# Designing a minibinder for a GntR family regulator

An exposed β-strand offers backbone hydrogen bonds to almost any strand that lines up beside it, so a specific partner must also suit the surrounding side chains. On this target, a GntR family transcriptional regulator from Actinomycetes, such a strand lies near helices that mix greasy and charged residues.

Target sequence: MLFRVDVAAAEPLADQIAAQVRGGIMRGELAAGERLPAARELADVLDVNLHTVLRAYARLRDEDLIELRRGRGAVVRGDADAARLRLAELAREFVREARRQGLGETEMLEIVREARP

Starting binder, 89 residues: MEYPIKVTANDEVVDGTARIDGDRLEIRFPDQEPVRRNLPALRRLLSNAPDNPGIRNVLEVEDRLYQFTAEEISARDGEVVARIVIVPR

In silico complex, binder last:
């Protein structure tokens, strides 16, 4: 995987790193069970603060995309599935559009139910 | 030794190989439609964005991290080959 940060961008570096890992899981660049680089090593090679990488990894853990394992570092969760991430992304787009149209939760659920084959 | 790599360009995963020879790295992306579609983006990624000094690129090959500077990038009939100098710490 290629890691890229722009220290001049407005987006916080931790968010940049987290977004790249999240995208890599979704696109299949990182597989379930695959280990992320050790946070200290990634921080050292990228020349960023260790706390920046740790914050990115903690965010990914809180999103249920990785596990933080003692002695083994960060590992992509076995249930971090590209198809599930794609479905979650589609659902967020659906909710965003439905809210723009003034739909409530009940109406959104009815639309999903009616889409059944 | 050749190792498989994956690189994302324009939100599309491109498969290639990395050959490590001392402090040099050769990256090869064979001819394929994702390579043809994303050639400018691949060139930009591999050139380490020389016109933006805030950009920092690190490539992971197997379980090792490499900071790099590209020396040569060639594209011929859809194949991209980059010769990269690994910057030691």
């Amino acid at each position: 995987m290629l890691f890229r940060v722009d220290v001049a961008a407005a987006e916080p570096l931790a968010d940049q790193i987290a977004a790249q890992v999240r995208g890599g899981i979704m696109r299949g660049e990182l597989a379930a069970g695959e280990r992320l680089p050790a946070a200290r090593e990634l921080a050292d090679v990228l020349d960023v603060n260790l706390h920046t990488v740790l914050r990115a990894y903690a965010r990914l853990r809180d999103e249920d995309l990785i596990e933080l394992r003692r002695g083994r570092g960060a590992v992509v969760r076995g249930d971090a599935d590209a198809a599930r991430l794609r479905l979650a992304e589609l659902a967020r787009e659906f909710v965003r559009e439905a809210r723009r149209q003034g739909l409530g939760e009940t109406e959104m659920l009815e639309i999903v139910r009616e889409a059944r084959p | 030794m050749e190792y498989p790599i994956k690189v994302t360009a324009n939100d599309e995963v491109v498969d290639g190989t990395a050959r490590i020879d001392g402090d040099r790295l050769e990256i090869r992306f064979p001819d394929q439609e994702p390579v043809r579609r994303n050639l400018p983006a691949l060139r930009r990624l591999l050139s380490n964005a020389p016109d933006n000094p805030g950009i920092r690129n690190v490539l992971e090959v197997e379980d090792r991290l490499y900071q790099f500077t590209a020396e040569e990038i060639s594209a011929r009939d859809g194949e991209v080959v980059a010769r990269i100098v690994i910057v030691p710490r």

All structures and outcomes here are computed, with each substitution's effect inferred from a predicted complex and never measured.

## The central strand and its neighbour

My guess from the prediction is that changing the binder's asparagine 57 to leucine strengthens binding. This position lies in the binder's fourth strand, which pairs with the target's N-terminal strand. Asparagine only grazes the target's Leu2, Phe3 and Arg4, whereas leucine rests against Arg4, probably using the nonpolar stem of that long side chain. The binder's Val13 also gains contact with the target's Glu29. This candidate becomes the best design so far.

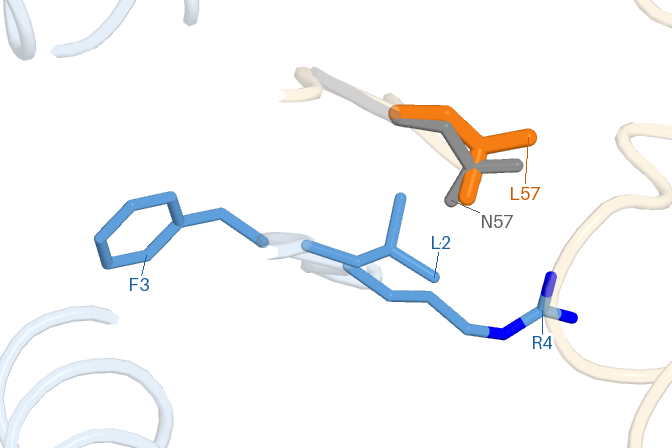
Asparagine 57 to leucine beside the target's Leu2, Phe3 and Arg4, with the old side chain gray, the new one orange and target residues blue. Only one of the repeated predictions is pictured each time, with dashes for its possible hydrogen bonds; the description keeps to bonds found in a majority of the models.

In terms of predicted binding, glutamine 67 to arginine makes the binder superior to the best design so far. From the fifth strand, arginine lies against the target's Val45, which glutamine hardly reaches. Elsewhere, the binder's Val7 meets the target's Leu2, and its Asp11 and Leu45 gain backbone hydrogen bonds to the target's Arg27 and Arg4, respectively. The benefit may therefore be spread across the interface. Arg67 is carried forward.

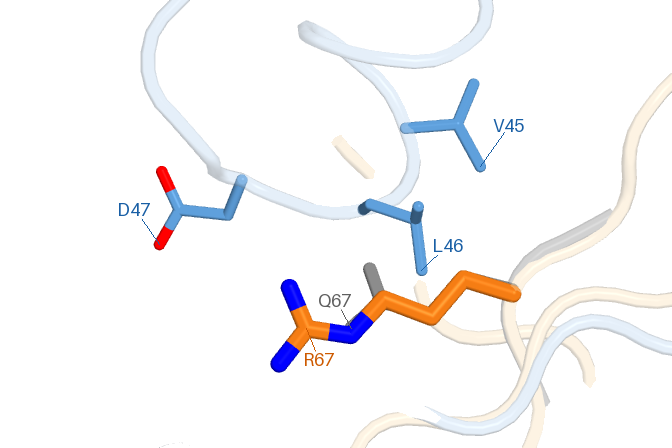
Glutamine 67 to arginine near the target's Val45, Leu46 and Asp47.

Applied to the best design so far, arginine 76 to glutamate is binding-neutral in the model. Neither side chain makes lasting contact with the target from this part of the fifth strand, which may be why reversing the charge matters so little. Arg76 stays.

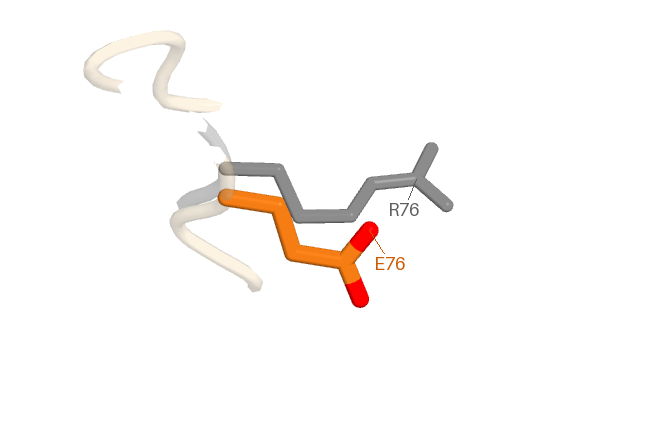
Arginine 76 to glutamate, with no target residue close enough to draw.

## The binder's helix and the strand pairing

If leucine 39 to glutamine, leucine 45 to glutamine and leucine 59 to isoleucine are made together, predicted binding is better. Position 39, in the helix, stays clear of the target. Helical Gln45 and fourth-strand Ile59 only brush the target's Leu2, against which both leucines sat, and position 45 loses its backbone bond to Arg4.

The binder's Asn52 gains a hydrogen bond to the target's Asp6, but Asp11 loses its backbone bond to the target's Arg27, and Arg56 its close packing on the target's Asp47. These mixed changes do not readily explain the gain. All three substitutions are kept.

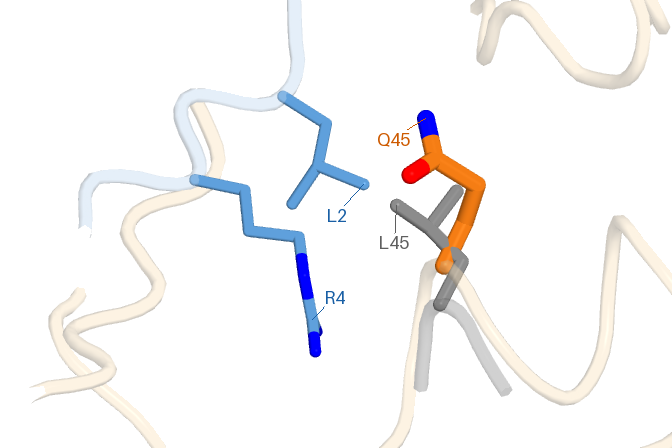
Leucine 45 to glutamine beside the target's Leu2 and Arg4.

If we introduce arginine 44 to tryptophan and arginine 56 to phenylalanine, we should expect much looser binding. In the helix, Trp44 keeps the backbone bond to the target's Arg4 and adds side-chain contact with it. The losses are at position 56, in the fourth strand. There arginine touches the target's Val7 and Leu46, hydrogen bonds to the backbone of Leu46 and Asp47, and forms a salt bridge with Asp47.

Phenylalanine retains only the Leu46 contact and the backbone pairing with the target's Val5. Its ring cannot replace a charged hydrogen-bond donor, which is the likely cause, although two positions change at once. Both substitutions are discarded.

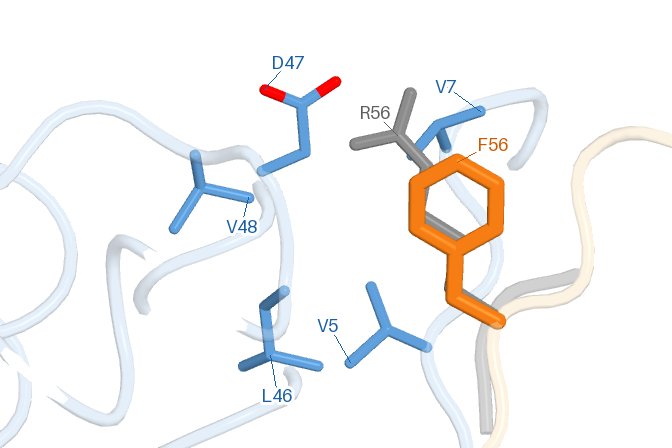
Arginine 56 to phenylalanine among the target's Val5, Val7, Leu46, Asp47 and Val48.

## The loop after the helix

Applied to this binder, aspartate 51 to glutamate is predicted to be neutral for binding. This loop position keeps its charge and has no persistent target contact at either length. Asp51 remains.

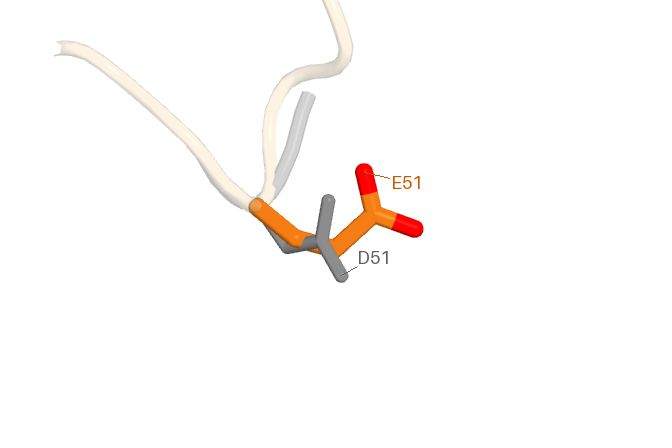
Aspartate 51 to glutamate, with no target residue near enough to show.

My reading of the model is that serine 47 to asparagine leaves binding essentially unchanged. Both versions of this loop residue make a backbone hydrogen bond to the target's Arg4, an interaction that need not depend on the side chain. We keep Ser47.

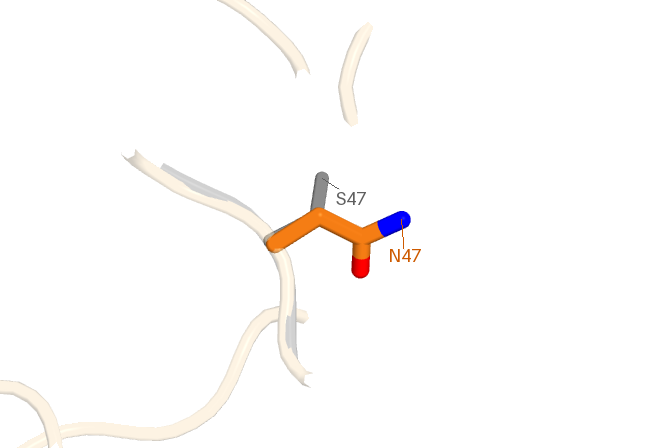
Serine 47 to asparagine, shown with no target residue in drawing range.

## Along the binder's sheet

Judged by computed binding, arginine 67 to phenylalanine makes the binder inferior to the best design so far. Both side chains lie against the target's Val45, and the binder's Ile59 even gains contact with the target's Leu2, so packing does not explain the decline. Arginine's charge may suit the acidic residues around Val45, though it shows no salt bridge. Arg67 stays.

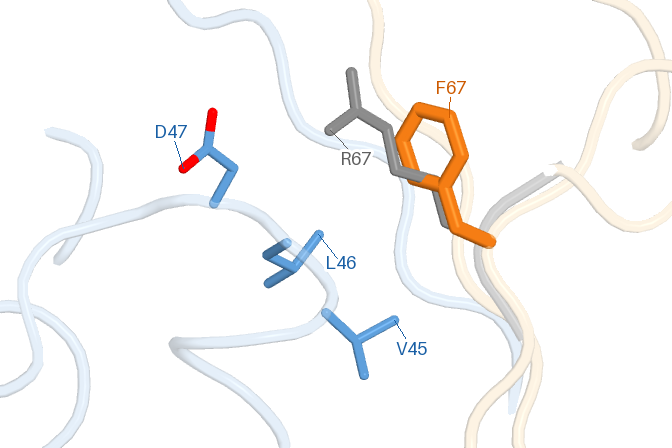
Arginine 67 to phenylalanine near the target's Val45, Leu46 and Asp47.

Applied to the best design so far, isoleucine 59 to leucine has little predicted effect on binding. This reversal restores snug contact with the target's Leu2, and the binder's Arg56 again packs against the target's Asp47. Either isomer seems adequate, which suggests that the earlier triple substitution owed little to position 59. Ile59 is retained.

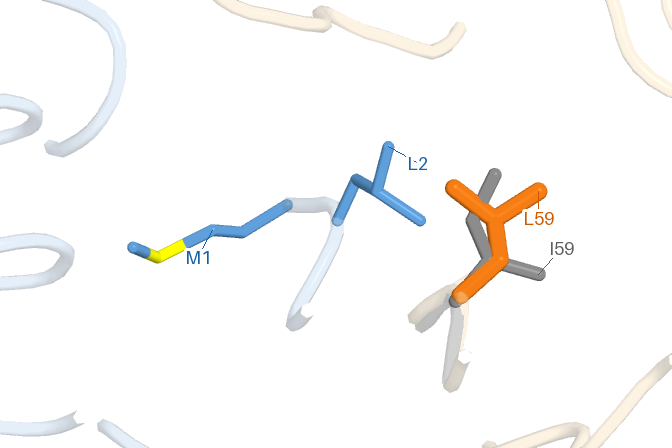
Isoleucine 59 to leucine beside the target's Met1 and Leu2.

If arginine 56 to leucine and isoleucine 59 to tryptophan are made, modelled binding is far poorer. Like phenylalanine, Leu56 keeps the pairing with the target's Val5 and the contact with Leu46, but gives up Val7, the other hydrogen bonds and the salt bridge. Trp59 reaches the target's Leu2 as the binder's Val7 loses it, and the binder's Glu60 meets the target's Pro37. The missing arginine is again the likelier cause, though tryptophan's bulk could contribute. Neither substitution is kept.

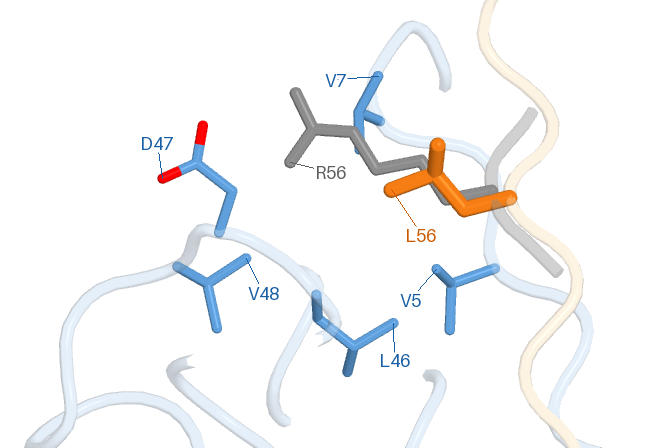
Arginine 56 to leucine among the target's Val5, Val7, Leu46, Asp47 and Val48.

## The first hairpin and other contacts

If we introduce asparagine 10 to glycine, the model points to tighter binding. This residue sits in the turn between the binder's first two strands. Asparagine makes no lasting contact and glycine merely skims the target's Arg27, while the binder's Arg56 regains its packing on the target's Asp47. Glycine accepts backbone angles that most residues resist, so it may ease the turn. Gly10 is carried forward.

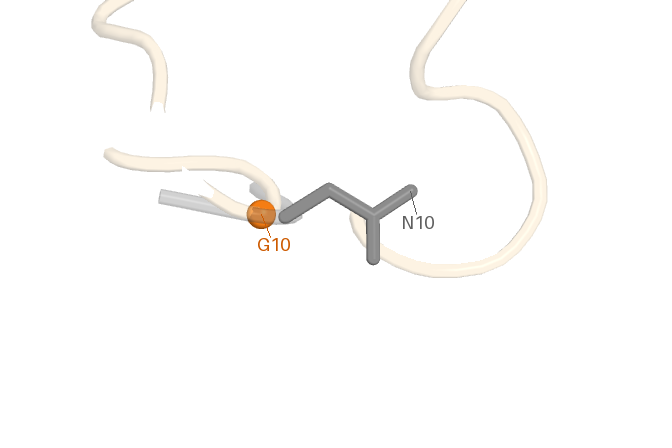
Asparagine 10 to glycine, with no target residue close enough to draw.

Applied together, lysine 6 to alanine, valine 13 to asparagine and arginine 56 to tryptophan are predicted to be severely detrimental to binding. Beforehand, Lys6 and Val13 in the hairpin both touch the target's Glu29, Val13 also covers Arg27, and Arg56 holds its network around Asp47. Afterwards the model cannot place the binder reliably, so there are no new contacts to interpret or single substitution to blame. All three are dropped.

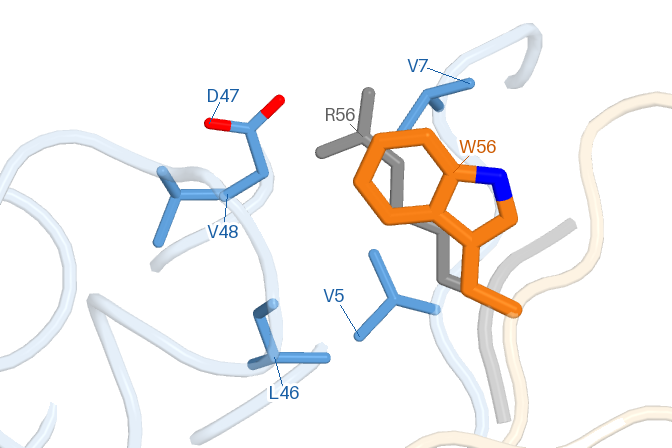
Arginine 56 to tryptophan with the target's Val5, Val7, Leu46, Asp47 and Val48.

My guess from the modelling is that combining valine 13 to glutamate, glutamine 45 to leucine and asparagine 52 to aspartate greatly weakens binding. Glu13 trades packing on the target's Arg27 and Glu29 for a hydrogen bond to the Glu29 backbone. Leu45 regains contact with the target's Leu2. Asp52 replaces a hydrogen bond to the target's Asp6 with a close approach of like charges. Repulsion and lost hairpin packing are both plausible causes, and the candidate is set aside.

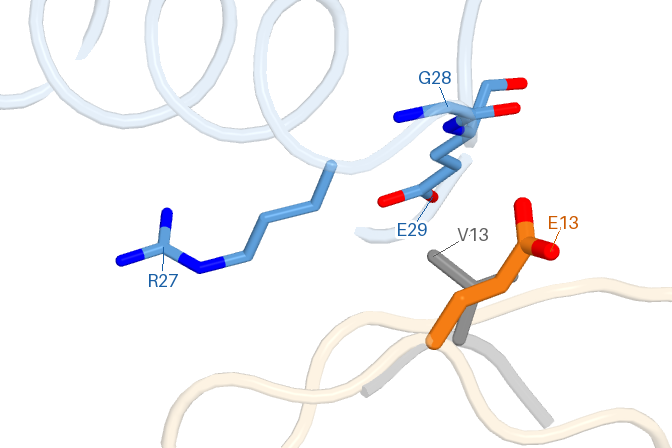
Valine 13 to glutamate beside the target's Arg27, Gly28 and Glu29.

In terms of expected binding, alanine 9 to valine with isoleucine 84 to alanine improves on the best design so far. These positions, in the first and sixth strands, have no sustained target contact before or after. However, the binder's Thr8 gains a backbone hydrogen bond to the target's Glu29, and Gln45 settles against the target's Leu2. A small adjustment within the binder may be responsible, though neither substitution is tested alone. Both are kept.

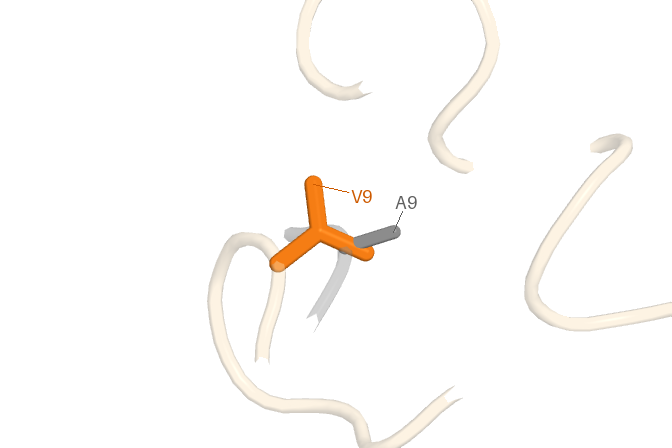
Alanine 9 to valine, with no target residue near enough to show.

Applied to the best design so far, glutamate 60 to glutamine is computed to be binding-neutral. Either residue pairs with the target's Met1 from the fourth strand, backbone to backbone, so the charge appears dispensable. Glu60 stays.

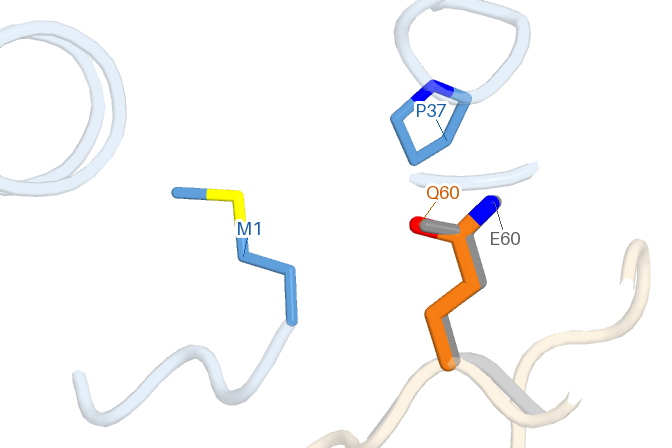
Glutamate 60 to glutamine near the target's Met1 and Pro37.

If lysine 6 to arginine is made, predicted binding is comparable. Arginine keeps the contact with the target's Glu29 and adds hydrogen bonds to the backbone of Gly28 and Glu29. Meanwhile, the binder's Arg89 loses its salt bridge with the target's Asp44, perhaps cancelling the gain. Lys6 remains.

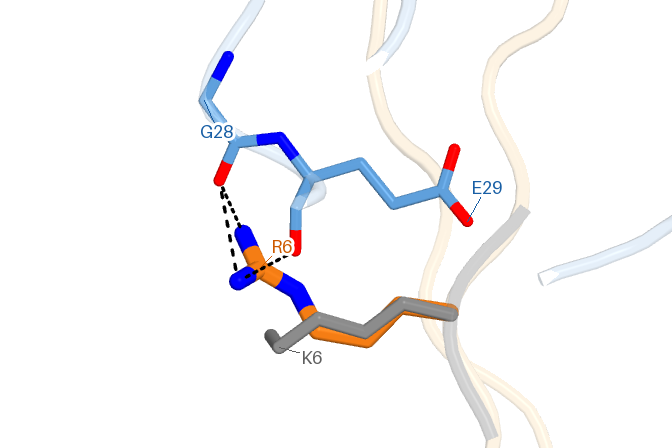
Lysine 6 to arginine beside the target's Gly28 and Glu29.

## What this target wants from a binder

The best design overall carries Val9, Gly10, Gln39, Gln45, Leu57, Ile59, Arg67 and Ala84. Its interface is modelled with confidence, and it is predicted to bind far better than the starting binder.

Final sequence: MEYPIKVTVGDEVVDGTARIDGDRLEIRFPDQEPVRRNQPALRRQLSNAPDNPGIRLVIEVEDRLYRFTAEEISARDGEVVARAVIVPR

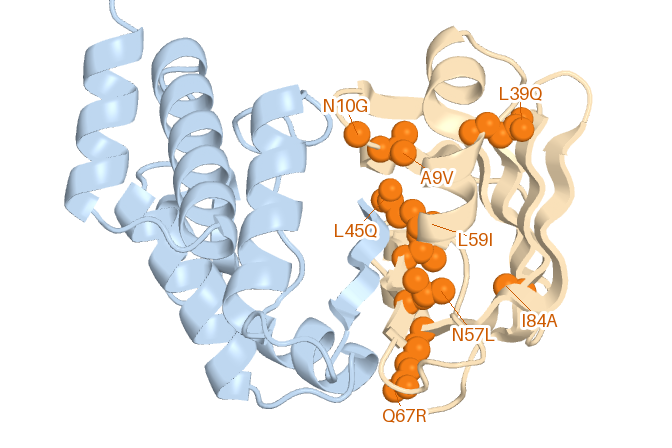
The final complex, with the target pale blue, the binder pale orange and side chains that differ from the start as orange spheres.

The predictions favor a binder that pairs with the target's first strand through the backbone at positions 54, 56, 58 and 60. Arginine appears especially valuable at 56, where it engages the target's Asp47 and nearby backbone. Every candidate lacking it fares far worse, although each also carries other substitutions.

Around this pairing, the modelled interface uses nonpolar side chains. The binder's Ile55 and Leu57 lie against the target's Arg4, its Val7 and Phe68 against Leu2, and its Val58 and Leu65 against the helix containing Val45. Arginine is preferred to glutamine or phenylalanine at 67, although it shows no firm contact in the final model.

At the target's Arg27 and Glu29, the predictions favor keeping the hairpin's Lys6, Thr8, Asp11 and Val13, with glycine at 10. Conservative substitutions at 47, 51, 59 and 60 are tolerated. They argue against hydrophobic replacements for Arg56 and, more tentatively, against acidic side chains at 13 and 52, which face the target's own Glu29 and Asp6.